Biochemist: The target is a VHS domain-containing protein from Mesangiospermae.

Target sequence: MDSSRRAVESYWRSRMIDAATSDEDKVTPVYKLEEICELLRSSHVSIVKDVSEFMLKRLDHKSPLVKQKALRLIKYAVGKSGAEFRREMQRHSVAVKHQNWFPKWAYGN

Starting nanobody sequence: QVQLQESGGGLVQAGGSLRLSCAASGSISSIEVTTWYRQAPGKQREWVATMFGNSPPYYASSVEGRFTLSRDNAKNTVYLQMNSLKPEDTAVYYCNLRTPEGEYWGQGTQVTVSS

In silico complex, binder last:
Amino acid sequence: MDSSRRAVESYWRSRMIDAATSDEDKVTPVYKLEEICELLRSSHVSIVKDVSEFMLKRLDHKSPLVKQKALRLIKYAVGKSGAEFRREMQRHSVAVKHQNWFPKWAYGN
Amino acid sequence: QVQLQESGGGLVQAGGSLRLSCAASGSISSIEVTTWYRQAPGKQREWVATMFGNSPPYYASSVEGRFTLSRDNAKNTVYLQMNSLKPEDTAVYYCNLRTPEGEYWGQGTQVTVSS
């Protein structure tokens, strides 16, 4: 079924974001960031929206390390992942302007 | 027990082509994500290409237009077709497969592109 296949693919995209924002005490390798950036640049808008939501959920994680990695990933991707991702982050920046973790670039860029 | 066997590497002149294969043996129900990485001596690992399920693959900009990722689900085998090879493509290439049963890495296969 198409809906089952989409759910499986969405699960693995979420796992990719989790791996790039892990609670491990080591820096996320650049190759993981580059893979996510190209996914965002080359994907249909629905996929970009889903992946954006996965990233934003990592900002809500209890671990400060996960939050920090999520911010680094988002900042990296805003510069490299095309207009649709930038629009998603700008759309969400209005809703999260008062978050201690959200950087100034998210306020309209 | 699942094992990945990579093959198809070797020495080739610039402008040439190679096709890398990554075959899974053992019991897996499906290949859900395929990723190729490469690493040249003294350099950091580099992402090359990824395919989620049957969605179109996407590629690092350094290989886009020259490399094509594909798979044969009947054989549990994935391929990386490498055309218009350049000396800069010289590296050990690794396949990574994610399945419901787990994540698996190939042993690596050497690709050497001479000028």
């Amino acid at each position: 079924m198409d809906s089952s296949r989409r759910a499986v693919e969405s699960y693995w995209r979420s796992r990719m974001i989790d791996a790039a924002t892990s609670d491990e005490d080591k820096v996320t390798p650049v190759y993981k960031l580059e893979e996510i950036c190209e996914l965002l640049r080359s994907s249909h808008v629905s996929i970009v929206k889903d992946v954006s939501e996965f990233m934003l959920k990592r900002l809500d994680h209890k671990s400060p390390l996960v939050k920090q990695k999520a911010l680094r990933l988002i900042k990296y991707a805003v510069g490299k992942s095309g207009a649709e991702f930038r629009r998603e982050m700008q759309r969400h920046s209005v809703a999260v302007k008062h978050q201690n973790w959200f950087p100034k670039w998210a306020y309209g860029n | 027990q699942v094992q990945l066997q990579e093959s198809g590497g070797g020495l080739v002149q610039a402008g040439g082509s190679l096709r890398l294969s990554c075959a899974a043996s053992g019991s897996i129900s499906s290949i859900e994500v395929t990723t190729w990485y490469r690493q040249a001596p003294g350099k950091q690992r580099e992402w090359v290409a990824t395919m989620f399920g049957n969605s179109p693959p996407y590629y690092a900009s350094s290989v886009e237009g020259r490399f094509t990722l594909s798979r044969d689900n009947a054989k549990n085998t994935v391929y990386l077709q490498m055309n218009s090879l350049k000396p800069e493509d010289t590296a050990v290439y690794y396949c990574n497969l994610r399945t419901p049963e787990g994540e698996y890495w190939g042993q690596g296969t050497q690709v050497t592109v001479s000028s």

Structural biologist: All structures and binding outcomes here are predicted by computation, not measured.

Biochemist: Numbering sequentially along each chain, round one changes the binder's Y to R at position 58 and R to L at position 98. What happens?

Structural biologist: Y58 rests against target E35, E38 and L39, and R98 against target W12. The variant scores far below the starting design, with no reliable binding pose. Arginine might seem suited to those glutamates, but losing the ring may cost more; either change could be responsible.

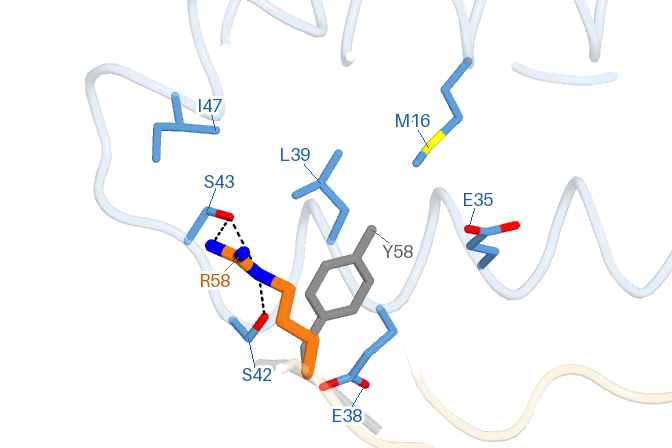
Y to R at position 58 near target E35, E38 and L39, with the old side chain gray, the new orange and target residues blue. Dashes in these pictures mark polar contacts in a single prediction; the text follows the consensus of the predictions, so the two can differ.

Biochemist: Round two combines V to A at position 33, F to Y at 52, Y to R at 58 and R to K at 98.

Structural biologist: V33 and R98 touch target W12, F52 spans target E9, W12, R13, M16 and L39, and Y58 sits as before. This is far inferior by the score, and its placement is uncertain. Disturbing so much packing obscures the cause.

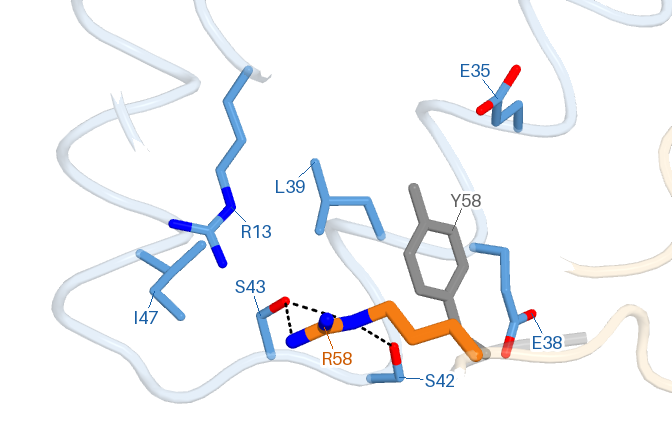
Y to R at position 58, beside target E35, E38 and L39.

Biochemist: What about V to G at position 33, F to W at 52, N to P at 54 and R to L at 98?

Structural biologist: V33, F52 and R98 all meet target W12, while N54 grazes target R5 and E9. The design scores far below the start and finds no convincing pose. Glycine and proline may alter the loops, or tryptophan may crowd the interface.

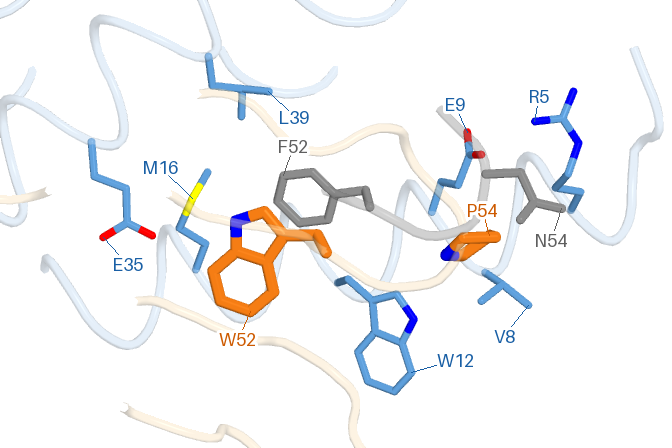
F to W at position 52 and N to P at 54, near target R5, E9 and W12.

Biochemist: Round four makes T to S at position 50 and S to Y at 55.

Structural biologist: These CDR2 residues form hydrogen bonds, T50 to target E35 and S55 to target E9. By the score, the pair is far inferior, and no dependable complex emerges. Tyrosine may be too long to replace serine's bond, though neither change is isolated.

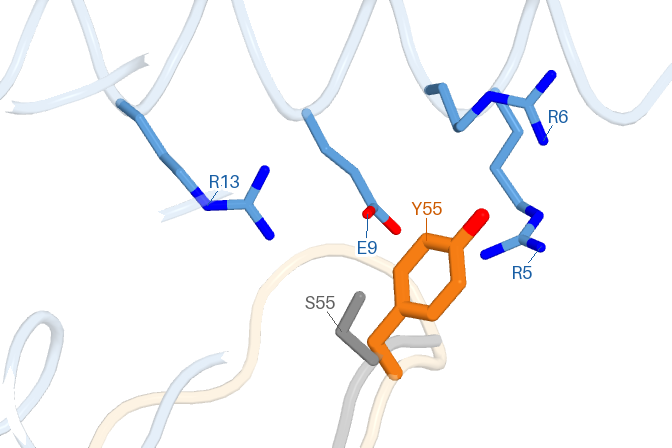
S to Y at position 55, overlaid on the earlier pose near target E9 and R13.

Biochemist: And E to L at position 32 with N to Y at 54?

Structural biologist: E32 contacts target V8 and W12 and hydrogen-bonds to the latter; N54 brushes target R5 and E9. The result scores far below the start, without a settled pose. Leucine's side chain cannot accept a hydrogen bond, which may contribute.

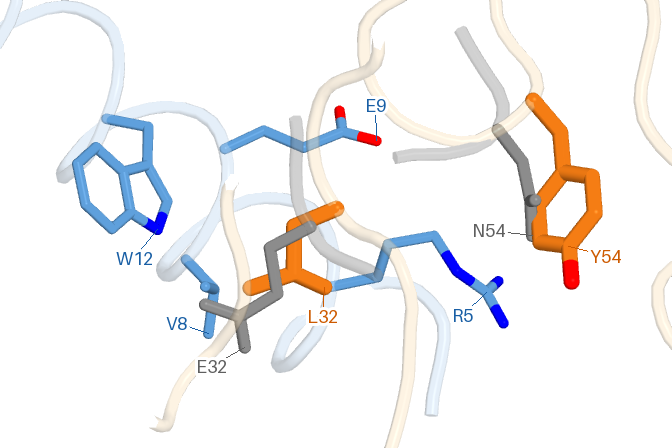
E to L at position 32 and N to Y at 54, near target R5, V8, E9 and W12.

Biochemist: Round six is T to L at position 99 alone.

Structural biologist: T99, in CDR3, only skims target W12. The change is far inferior by the score. The binder adopts a different pose, where L99 has no consistent target contact. So faint an original contact hardly explains this; the loop's shape may be affected.

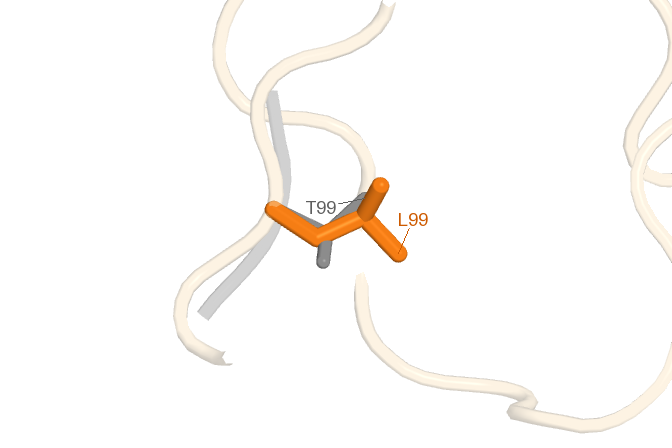
T to L at position 99, with the old binder overlaid on the new pose and no target residue nearby.

Biochemist: How do T to Q at position 50 and N to T at 54 fare?

Structural biologist: T50 bonds to target E35, and N54 lightly touches target R5 and E9. The variant scores far below the start. Both replacements keep those contacts, but binder W47 loses its packing against target Y31. Perhaps the longer glutamine nudges the framework away.

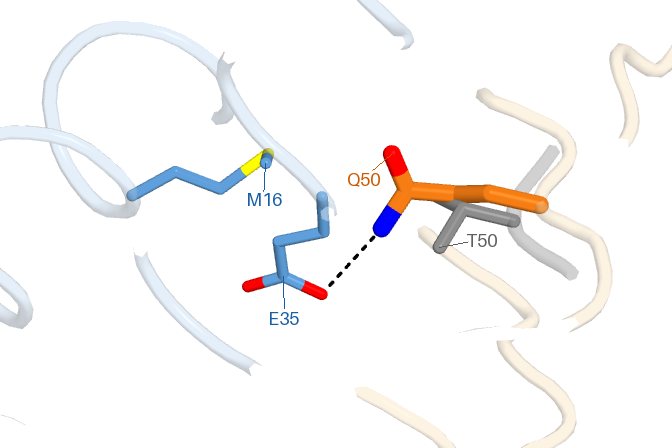
T to Q at position 50, beside target M16 and E35.

Biochemist: Round eight brings E to D at position 32, T to I at 34, Y to F at 58 and T to S at 99.

Structural biologist: E32 meets target V8 and W12, T34 has no stable partner, Y58 covers target E35, E38 and L39, and T99 grazes target W12. This scores above the start and becomes the best design so far, carrying all four changes forward. D32 keeps the W12 bond and packing, though not V8, and the others behave like their predecessors. The contacts don't reveal which change helps.

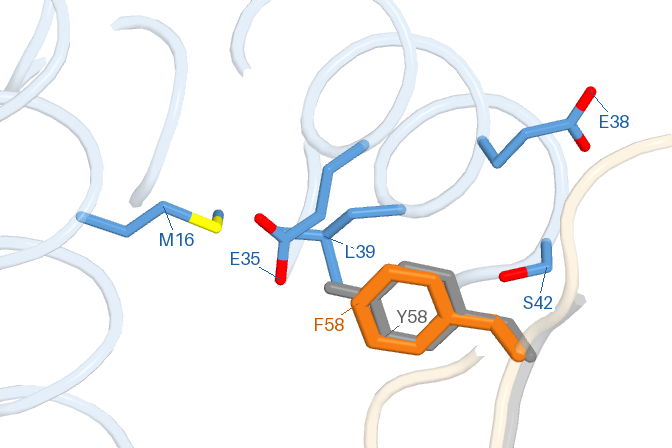
Y to F at position 58, against target E35, E38 and L39.

Biochemist: From there, what does F to V at position 52 do?

Structural biologist: F52 now lies against target W12, R13, M16 and L39. Valine scores far below the best design so far, with no trustworthy pose. In this setting, removing the ring probably leaves that largely hydrophobic patch uncovered.

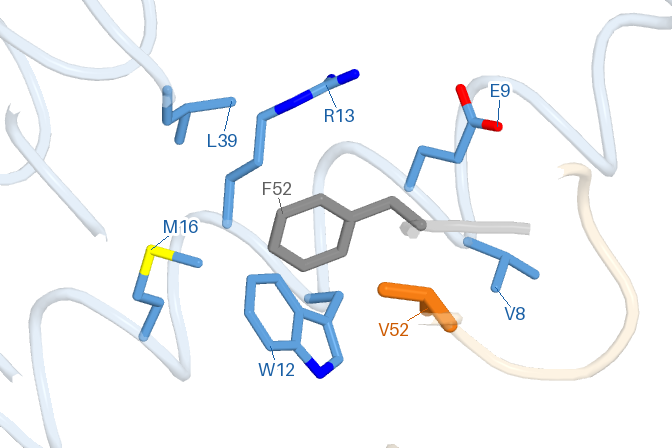
F to V at position 52, near target W12, R13, M16 and L39.

Biochemist: Round ten is R to S at position 98.

Structural biologist: R98 leans on target W12. Serine is far inferior by the score, and the binder cannot be placed reliably. It may be too short to reach the tryptophan ring.

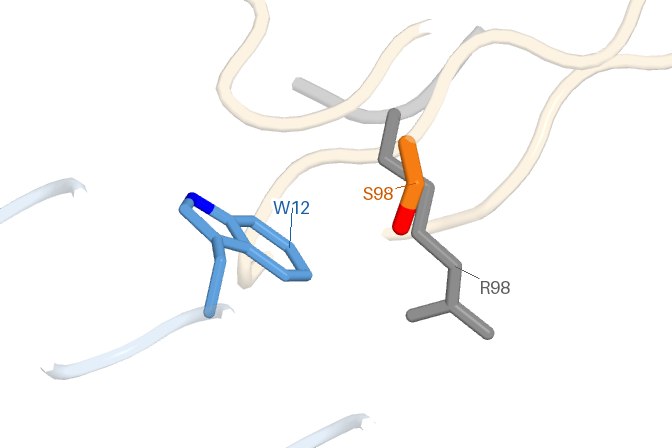
R to S at position 98, overlaid on the earlier pose beside target W12.

Biochemist: And R to N at position 98?

Structural biologist: Starting from the same arginine against target W12, this change scores above the best design so far and is kept. N98 still packs there, so positive charge appears unnecessary. Its flat amide may cover the ring with less flexibility than arginine and more reach than serine.

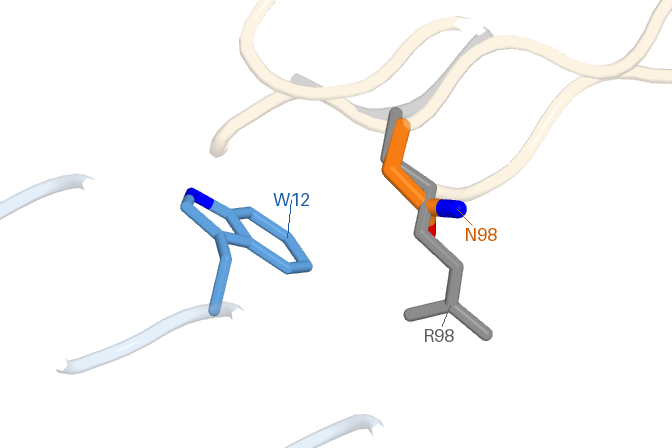
R to N at position 98, beside target W12.

Biochemist: Round twelve makes D to N at position 32 and N to R at 98.

Structural biologist: Both old residues touch target W12, and D32 also hydrogen-bonds to it. The variant is far inferior by the score. Both replacements still contact W12, joined by binder P100, but the hydrogen bond disappears. That loss probably adds to the cost of undoing the previous round.

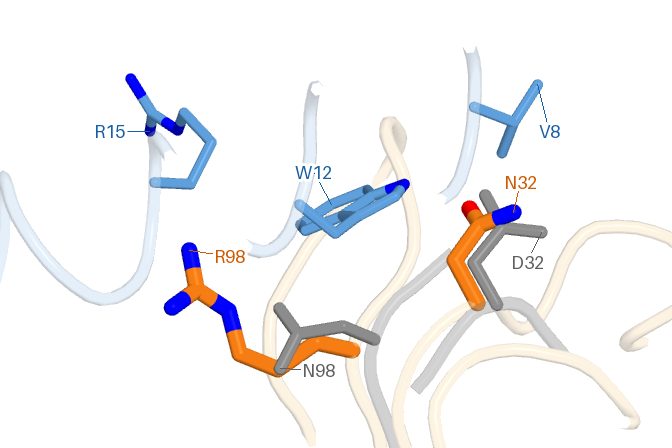
D to N at position 32 and N to R at 98, near target V8, W12 and R15.

Biochemist: What follows from F to L at position 58 and S to L at 99?

Structural biologist: F58 covers target E35, E38 and L39, while S99 skims target W12. This scores far below the best design so far, leaving the pose unresolved. Leucine at 99 already hurts alone in round six, so the lost ring need not be the cause.

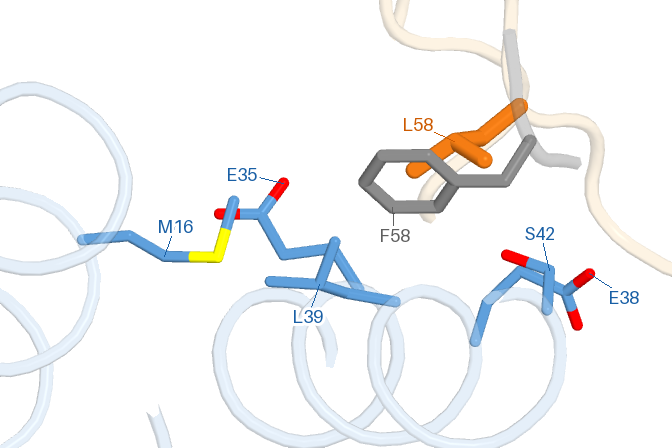
F to L at position 58, near target E35, E38 and L39.

Biochemist: Round fourteen pairs V to K at position 33 with F to V at 52.

Structural biologist: V33 touches target W12, and F52 touches target W12, R13, M16 and L39. The pair is superior by the score, and both are carried forward. K33 lies along target M16 and forms a salt bridge with target E35, while V52 meets target E9 and R13. Binder T50 gains packing against E35, and binder S55 a hydrogen bond to R13. Since valine alone fares badly in round nine, lysine probably compensates by reaching into the space the ring vacates, although position 98 also differs between those rounds.

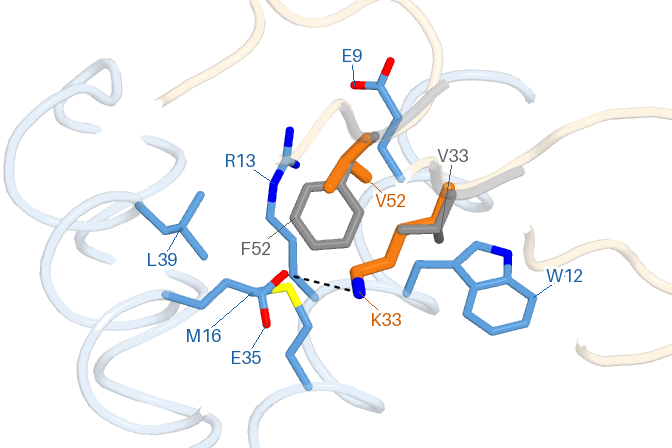
V to K at position 33 and F to V at 52, near target E9, R13, M16 and E35.

Biochemist: What about T to Y at position 50 and G to D at 53?

Structural biologist: T50 both packs against and bonds to target E35; G53 grazes target E9. The design scores far below the best so far and lacks a credible pose. Tyrosine may crowd E35, and aspartate may repel E9.

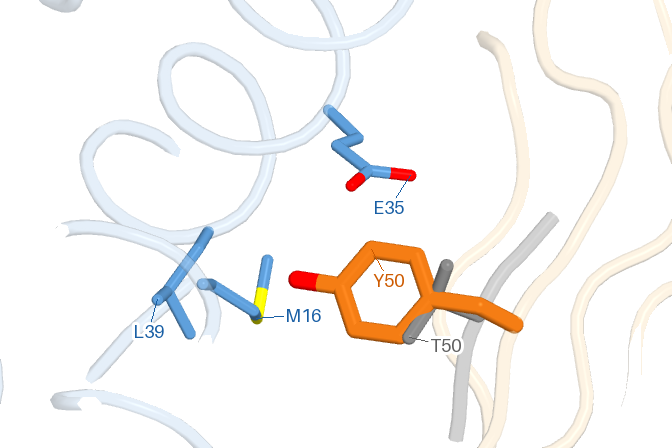
T to Y at position 50, near target M16, E35 and L39.

Biochemist: Round sixteen is T to H at position 35.

Structural biologist: Binder T35 makes only glancing contact with target E35. Histidine is far inferior by the score, with no clear placement. Its ring may be too bulky so near the salt bridge.

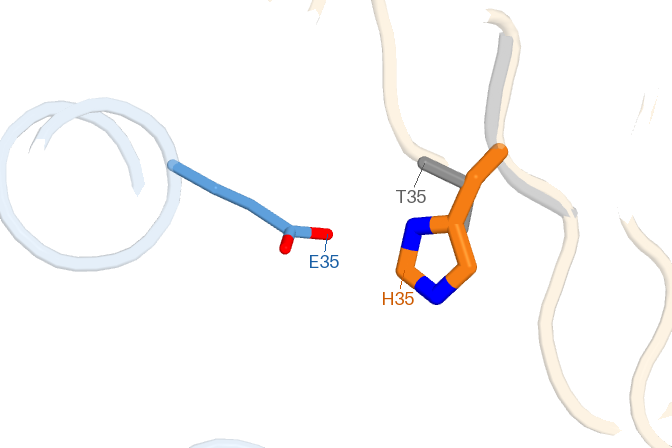
T to H at binder position 35, overlaid on the earlier pose beside target E35.

Biochemist: And D to N at position 32, T to K at 50, S to P at 55 and S to D at 99?

Structural biologist: D32 hydrogen-bonds to target W12, T50 to target E35, and S55 to target E9 and R13; S99 brushes W12. This scores far below the best design so far, and no firm pose emerges. Several hydrogen bonds are plausibly lost together.

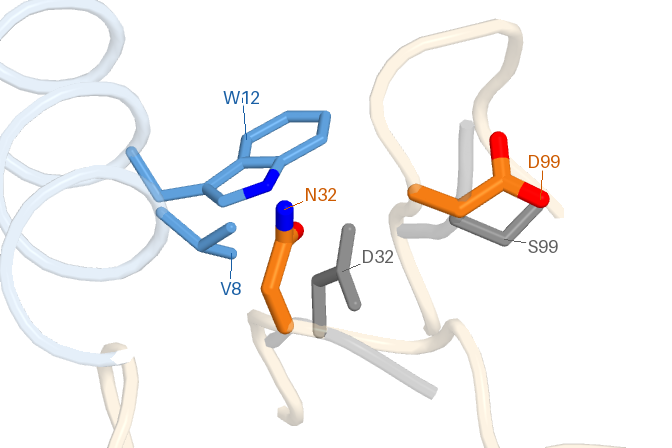
D to N at position 32 and S to D at 99, overlaid on the earlier pose near target V8 and W12.

Biochemist: Which design is best overall?

Structural biologist: Round fourteen's, which scores far above the start and has a confidently predicted interface. It carries D32, K33, I34, V52, F58, N98 and S99.

Final sequence: QVQLQESGGGLVQAGGSLRLSCAASGSISSIDKITWYRQAPGKQREWVATMVGNSPPFYASSVEGRFTLSRDNAKNTVYLQMNSLKPEDTAVYYCNLNSPEGEYWGQGTQVTVSS

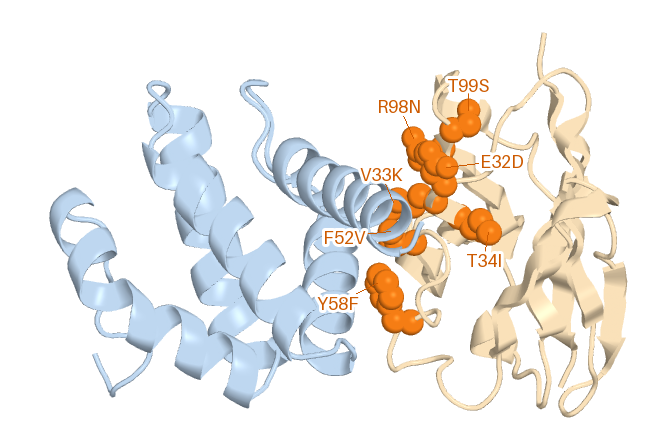
The final complex, with the target pale blue, the binder pale orange and side chains that differ from the start as orange spheres.

Biochemist: So what does this target want from a binder?

Structural biologist: The predictions favor flanking target W12 with an acidic hydrogen-bond acceptor at binder position 32 and a compact amide at 98. Around target E35, they favor lysine at 33, paired with valine at 52, plus threonine at 50 and an aromatic ring at 58. Small, polar binder residues N54 and S55 bond to target E9, with S55 also reaching target R13, while framework Y37, R45 and W47 cover target Y31.

They disfavor leucine at 99, histidine at 35, serine at 98, and valine at 52 without the accompanying lysine. Replacing T50 or removing the ring at 58 also looks risky, though those changes only appear alongside others.